Mutational analysis of a minibinder against TehB

The target is the tellurite resistance methyltransferase TehB.

Target sequence: MAVDENYFTEKYGLTRTHSEVLYSAGIVKPGKTLDLGCGNGRNSLYLAANGHEVTAWDKNPMSVDNIERIKAAEGIENLHTAVKDLNSLSFDGEYDFILSTVVLMFLEAKTIPGLIANMQRCTKPGGYNLIVAAMDTADYPCTVGFPFAFKSGELSSYYEGWELLKYNEEVGELHRTDENGNRIKLRFATMLARKPA

Starting binder sequence: NDDDNFTESERELARELIGIYVYFGGNQAKVGELISKYEPKFGNLRRALIRVVRLLRKVSPEFRKIIPDSISRELFADFLLNIYRQYAYN

Structure prediction before any mutation:
């Protein structure tokens, strides 16, 4: 039984499912799905409730426990969690859909190339990767102290040869404000890419 | 510096967190919004959250029932950071 984007927020007080996950769920058929840096489950619970077979990893065991409580309360059986540190991660498998939203900018910069390569390798031919992460660009320098931020064009260069169903580096406003009360602006790299058949 | 000389911002954040956890079930959207309000007032958000958790445990028996002392201050602070990040950067 499918649920709408507000179900888990209203019932359990979770943060909203990411808008790009909602968009991607309308394109990507339910299948074997990996959520890298799942947090408290805003994306994983939504995807599982909408028919994906979800594997969800996060470093924080309380966040994972939060997902397990909701999973049990909802009777969700197609969601599998584990505590994993993405800075030291190596994984196998073949997935129809691998996502990472608002995660990569919190990892060590040296982790990023290997993690993206692992994601690409473990995506089935015709499968999808979704990435949304902060950028540091000349026109919108990142003043937030992220350990990592994409340069202009960097994310798309990792996915040369993939079909880019969606790609942009648009300016976003954060909920976070500067010392003058103005919302902080920076570019986000947003990509839904399909692996060649 | 883990002294008990809590700043006014730390005390205010602790008071509001008690309210959310005791009266609103630890609603994550409310937590994320709250932490975003106070984040500019701290030089190191993670350190501030660890200190705030220590303060909460000293002043609120109700909070200790909800988030018991068996959960480390660092673990709970990092859980709060997960909530904050998904709110602030979405």
């Amino acid at each position: 039984m499918a649920v709408d984007e507000n179900y888990f927020t209203e019932k359990y007080g979770l943060t909203r499912t990411h808008s790009e996950v909602l968009y991607s769920a309308g394109i990507v058929k339910p299948g074997k799905t990996l959520d890298l840096g799942c947090g408290n489950g805003r994306n994983s619970l939504y995807l599982a409730a909408n028919g994906h077979e979800v594997t969800a990893w996060d470093k924080n065991p309380m966040s994972v426990d939060n997902i397990e409580r909701i999973k049990a309360a909802e009777g969700i059986e197609n969601l599998h969690t584990a505590v994993k540190d993405l800075n030291s991660l190596s994984f196998d498998g073949e997935y129809d859909f691998i996502l990472s939203t608002v995660v990569l900018m919190f990892l060590e910069a040296k982790t990023i190339p290997g993690l993206i390569a692992n994601m690409q390798r473990c995506t089935k031919p015709g499968g999808y990767n979704l990435i949304v992460a902060a950028m540091d660009t000349a026109d919108y320098p990142c003043t937030v102290g992220f350990p990592f931020a994409f340069k202009s064009g960097e994310l798309s260069s990792y996915y040369e040869g993939w079909e880019l169903l969606k790609y942009n580096e648009e300016v976003g406003e954060l909920h976070r404000t500067d010392e003058n009360g103005n919302r902080i602006k920076l570019r986000f790299a947003t990509m839904l890419a399909r692996k060649p058949a | 510096n883990d002294d008990d000389n809590f700043t006014e911002s730390e005390r205010e954040l602790a008071r509001e967190l008690i309210g959310i956890y005791v009266y609103f079930g630890g609603n994550q959207a409310k937590v994320g919004e709250l932490i975003s309000k106070y984040e500019p007032k701290f030089g190191n958000l993670r350190r501030a959250l660890i200190r705030v958790v220590r303060l909460l445990r000293k002043v609120s028996p109700e909070f200790r029932k909800i988030i018991p002392d068996s959960i480390s201050r660092e673990l709970f602070a990092d859980f709060l950071l997960n909530i904050y990040r998904q709110y602030a950067y979405n």

All structures and binding changes described here are computed predictions, not experimental observations.

The first variant carries I71→F, in a binder loop where isoleucine rests against target M62. Predicted binding is unchanged, so the starting design remains the parent, the sequence to which further mutations are added. The phenylalanine makes no lasting target contact, which suggests that the original one contributes little.

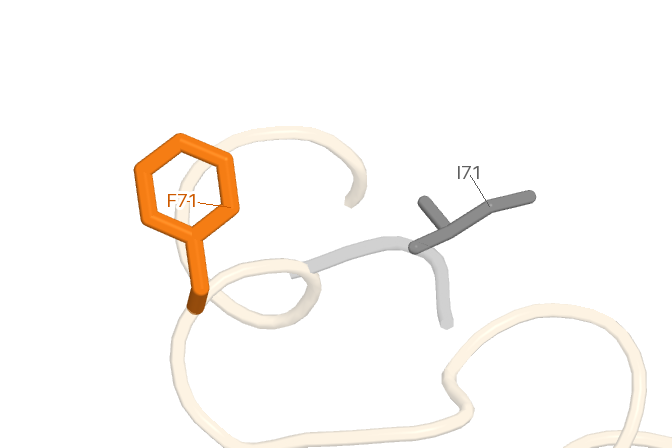
I71→F, with the old binder overlaid on the new pose, the old side chain gray and the new one orange; target residues, blue elsewhere, are too distant to draw. The close-ups each come from a single predicted structure, whose polar contacts are dashed; only those that persist from model to model count as bonds in the text.

L75→F alters a leucine in helix 5 that touches target P61 and M62. The variant ranks worse and is set aside. F75 keeps both contacts and adds a backbone hydrogen bond to target N60, so the contacts alone do not explain the loss; the ring may fit less comfortably than leucine.

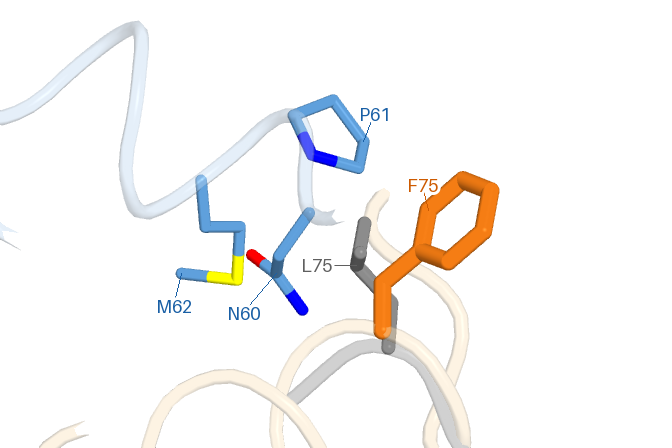
L75→F beside target N60, P61 and M62.

F76→N replaces the next residue, whose ring lies against target M62. Predicted binding is greatly reduced, and F76 stays. The complex can no longer be modelled reliably, so the new contacts are unknown. A small polar amide is probably a poor substitute for a ring beside methionine.

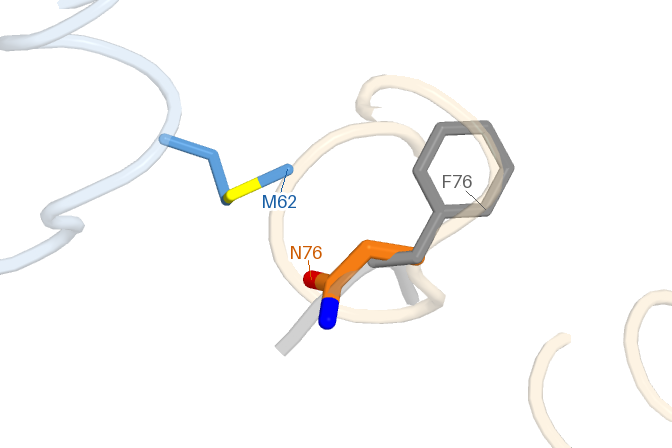
F76→N with target M62.

F76→I exchanges the same ring on target M62 for a branched hydrocarbon. This variant ranks far worse and is also dropped. Again no dependable pose emerges. Hydrophobicity alone seems insufficient: the size or shape of phenylalanine may matter, either for the interface or for the binder's own fold.

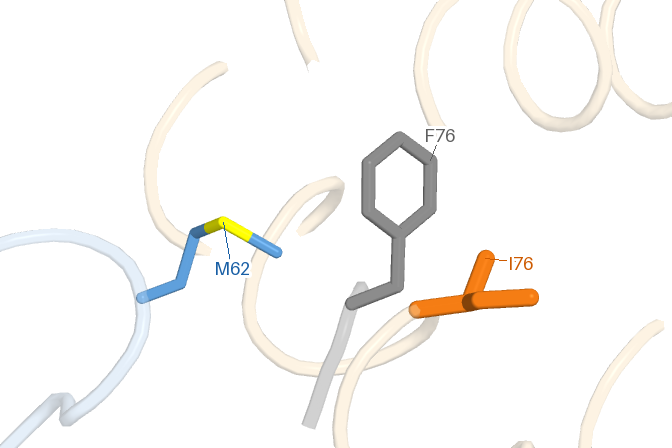
F76→I with target M62.

L75→H and A88→L come together in helix 5, where L75 meets target P61 and M62, and A88 shares a backbone hydrogen bond with target H175. The predicted effect is negative, and neither is kept. H75 bonds through its backbone to target N60 and retains P61 but leaves M62. L88 touches target H175 without the hydrogen bond, while binder Y89 trades target V144 and R176 for V102 and R42. Either mutation could be responsible.

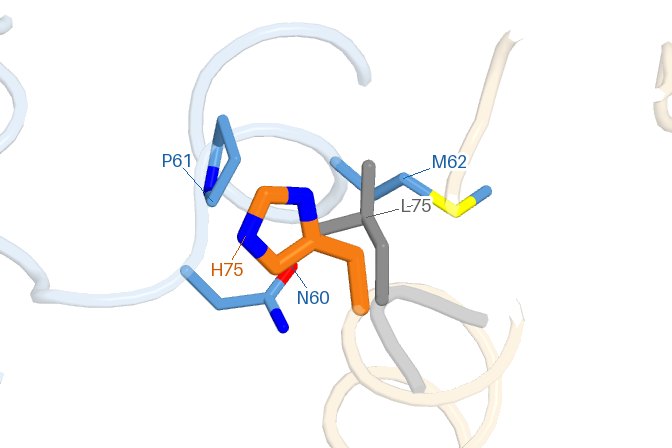
L75→H near target N60, P61 and M62.

Y89→A truncates a tyrosine at the end of helix 5 that nestles among target F106, V144, F146, L174 and R176, and hydrogen-bonds to that arginine. The mutation is predicted to destabilize the complex and is discarded. Alanine reaches only target V102, and binder A88 loses its bond to target H175. New contacts elsewhere apparently cannot make up for vacating a largely hydrophobic pocket.

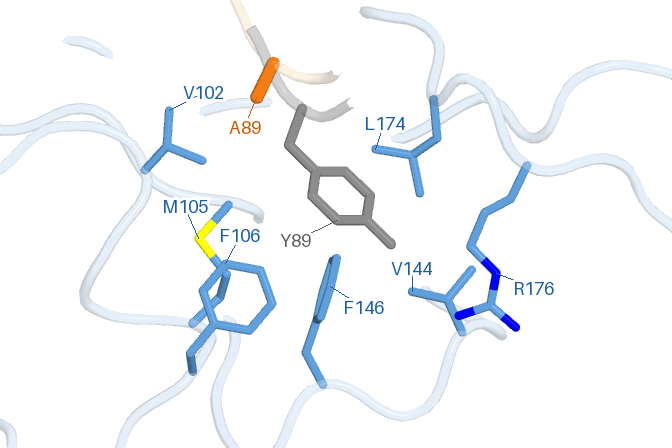
Y89→A among target V102, M105, F106, V144, F146, L174 and R176.

S36→V changes a serine in helix 2 that has no persistent contact with the target. Predicted binding is improved, and this variant becomes the parent. Valine lies against target H175, so the likely gain is added nonpolar contact with the histidine.

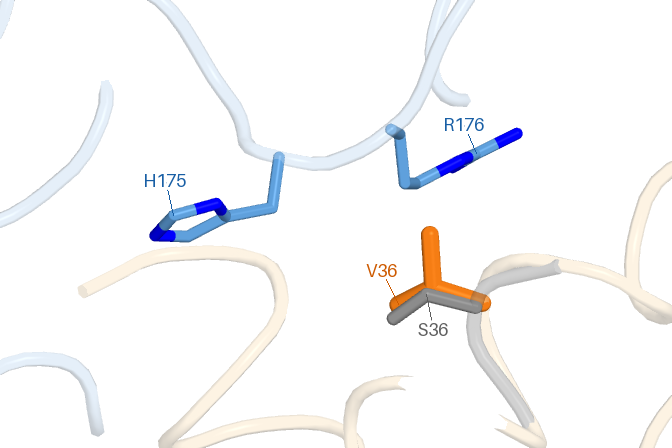
S36→V beside target H175 and R176.

Q28→L, also in helix 2, replaces a glutamine that touches target G13, L14 and N40, with hydrogen bonds to N40 and the G13 backbone. The predicted effect is neutral, and the parent keeps Q28. Leucine loses the bond to target N40 but still touches that residue and preserves the backbone pairing with G13. The side-chain amide therefore appears dispensable.

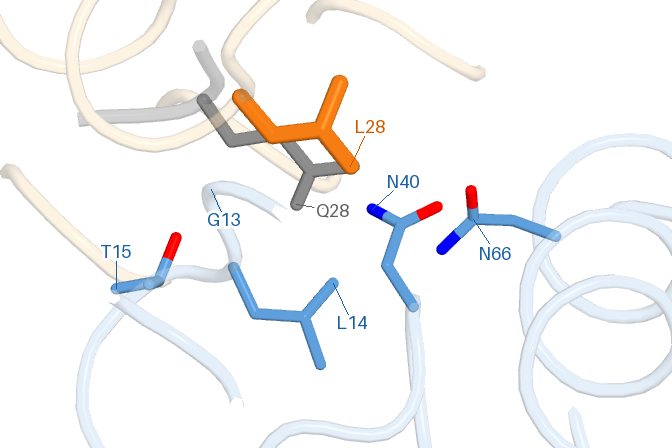
Q28→L with target G13, L14, T15, N40 and N66.

R85→K and Q86→F alter neighbors in helix 5. R85 leans on target F106, while Q86 hydrogen-bonds to target T15 and touches R42. The pair ranks about level with the parent and is not adopted. Lysine maintains the contact with target F106, and phenylalanine meets target G39, R42, V102 and V103. Broader packing may offset the lost hydrogen bond, although the two mutations cannot be judged separately.

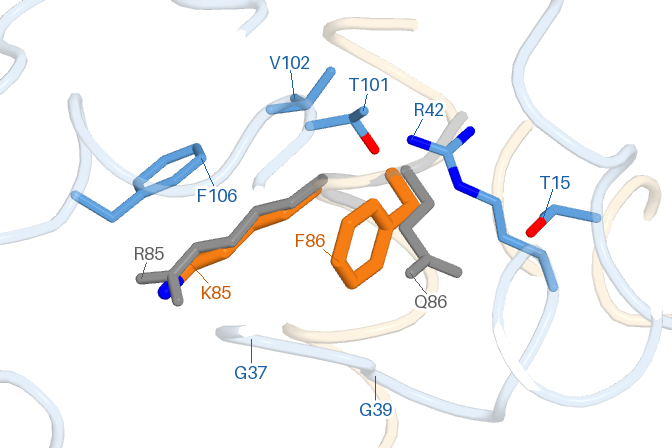
R85→K and Q86→F near target T15, G39, R42, V102 and F106.

Y89→V puts a small branched residue in place of the tyrosine held by target F106, V144, F146, L174 and R176. Predicted binding is reduced, so tyrosine stays. Valine contacts target V102, F146, L174 and F188 but misses F106 and R176. Taken with the alanine result, this suggests that the pocket favors a large ring, perhaps with a hydrogen-bonding group.

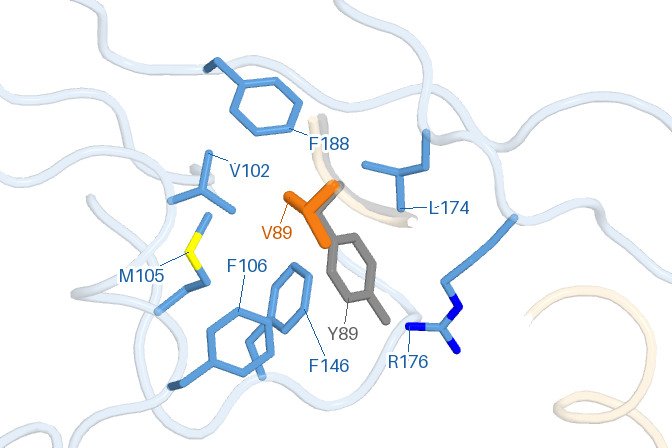
Y89→V among target V102, F106, F146, L174, R176 and F188.

F79→Y adds a hydroxyl to a helix 5 ring that covers target N40, M62 and S63. Predicted binding is unchanged, as is the parent. Tyrosine covers the same residues with no new hydrogen bond to the target, so the shared ring probably does the work.

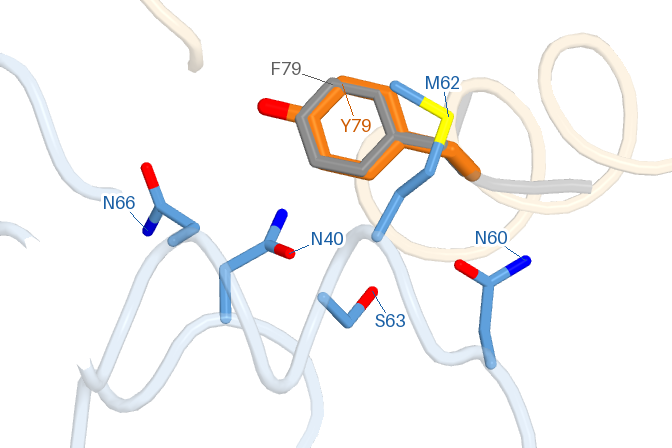
F79→Y against target N40, M62 and S63.

F79→W places a larger ring at the same site on target N40, M62 and S63. The variant ranks worse and is not retained. Tryptophan keeps these contacts, but hydrogen bonds from binder L75 to target N60 and from binder N82 to target D58 disappear. Its bulk may disturb the seating of the helix.

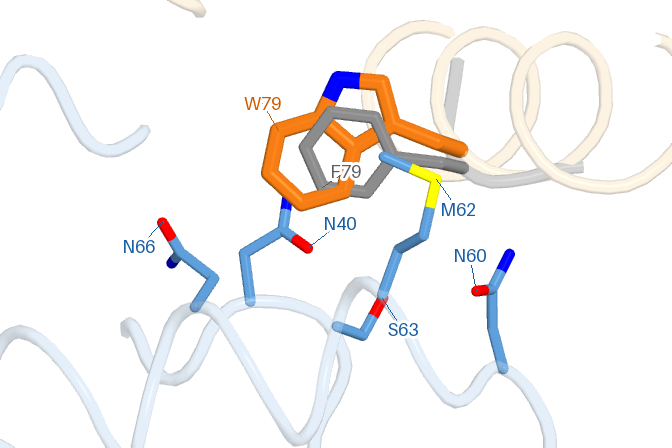
F79→W against target N40, M62 and S63.

F79→V removes the ring from target N40, M62 and S63, and is paired with Y87→H, at a helix 5 position touching target H175. Together they are predicted to destabilize the complex, and the parent stands. H87 still meets target H175, but V79 reaches only M62, and binder N82 loses its bonds to target D58 and S63. Poorer coverage at position 79 is a plausible cause, though a cost from H87 cannot be excluded.

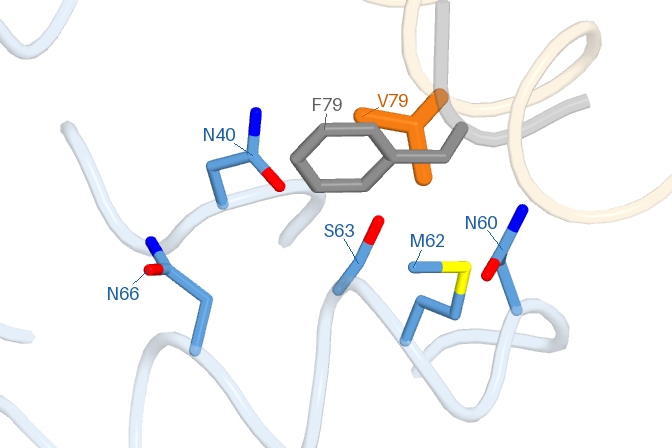
F79→V near target N40, M62 and S63.

A88→Y enlarges the alanine whose backbone pairs with that of target H175. The predicted effect is neutral, and A88 remains. Tyrosine lies along target L174 and H175 and bonds to the H175 backbone. However, binder Y87 leaves target H175 and binder Y89 leaves target V144, so gains and losses may cancel.

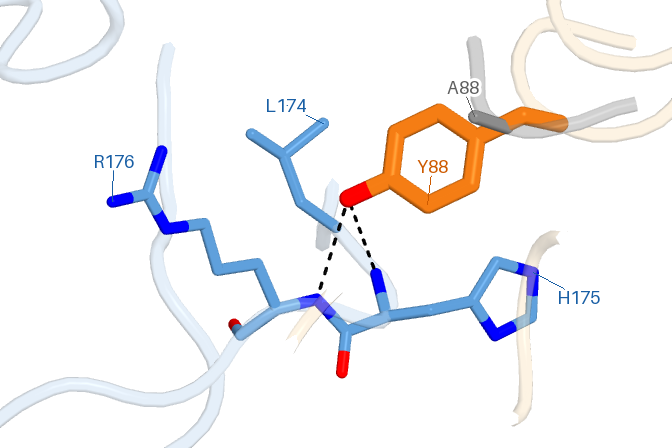
A88→Y beside target L174, H175 and R176.

L75→I changes the leucine that, in the current parent, touches target P61 and M62 and bonds through its backbone to N60. The variant ranks better and becomes the parent, with V36 retained. Isoleucine has the same partners, so the contacts offer no explanation. Its branching may simply suit this surface better than leucine or a ring does.

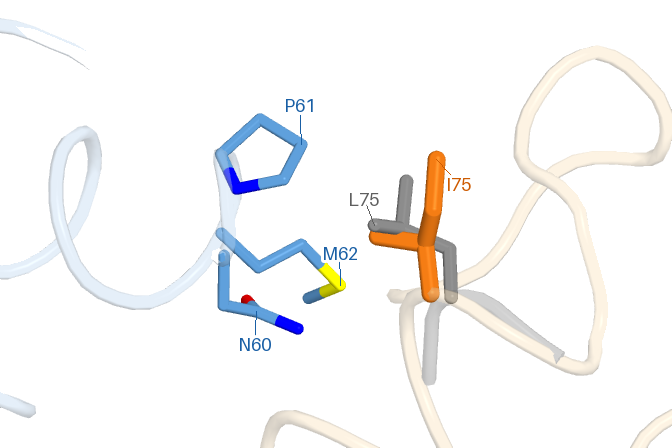
L75→I beside target N60, P61 and M62.

Q86→W replaces the glutamine that sits against target T15 and R42 and hydrogen-bonds to T15. Predicted binding is reduced, and the mutation is dropped. Tryptophan touches target R42 and T101 but forfeits the hydrogen bond. It also lacks the broader packing seen with phenylalanine, which may leave that loss uncompensated.

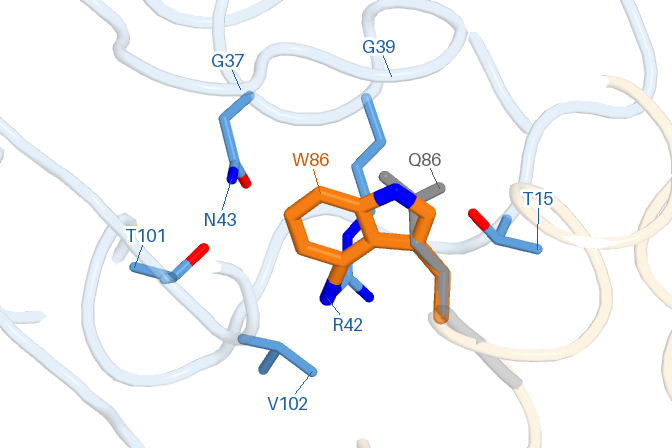
Q86→W near target T15, G39, R42, T101 and V102.

A29→V in helix 2 is combined with Q86→E in helix 5. A29 only grazes target G13 and T15, while Q86 bonds to target T15 and touches R42. The predicted effect is positive, and both mutations are kept. V29 brushes target T9 and L14 as well, but remains peripheral. E86 preserves the glutamine's contacts and adds a hydrogen bond to the backbone of target N40, and its negative charge may suit the nearby R42. Elsewhere, binder Y89 gains target M105, binder Q28 loses its bond to target N40, and binder I75 leaves target M62. Neither mutation is tested alone, so the credit belongs to the pair.

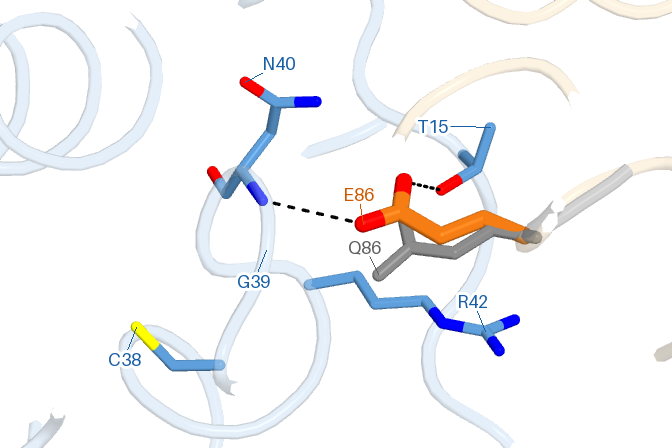
Q86→E with target T15, C38, G39, N40 and R42.

The best design of the series combines A29→V, S36→V, L75→I and Q86→E. It ranks far better than the start, and its interface is predicted with confidence.

Final binder sequence: NDDDNFTESERELARELIGIYVYFGGNQVKVGELIVKYEPKFGNLRRALIRVVRLLRKVSPEFRKIIPDSISREIFADFLLNIYREYAYN

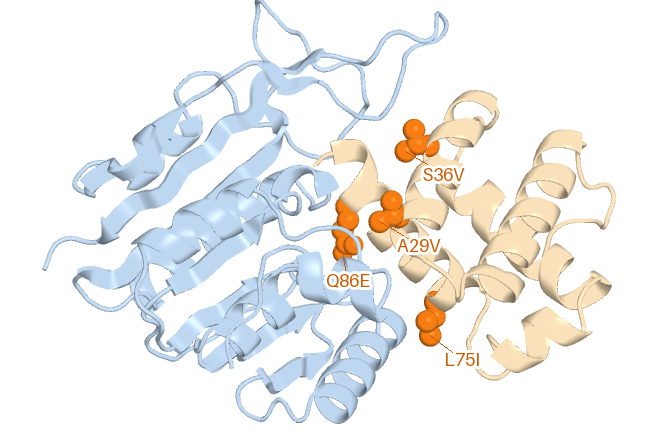
The final complex, with the target pale blue, the binder pale orange and the side chains that differ from the start shown as orange spheres.

Against TehB, the predictions favor an interface carried by binder helix 5, with phenylalanine at 76 and phenylalanine or tyrosine at 79 around target M62, isoleucine at 75 beside target P61, and tyrosine at 89 in the pocket formed by target F106, F146, L174 and R176. Binder N82, never itself mutated, supplies hydrogen bonds to target D58 and S63. Helix 2 benefits from valine at 36 near target H175, and valine at 29 is favored jointly with glutamate at 86. Binder positions 28, 71 and 88 each tolerate the single substitution tried. The predictions argue against giving up the ring at 76, shrinking 89, placing a ring at 75, or introducing tryptophan at 79 or 86.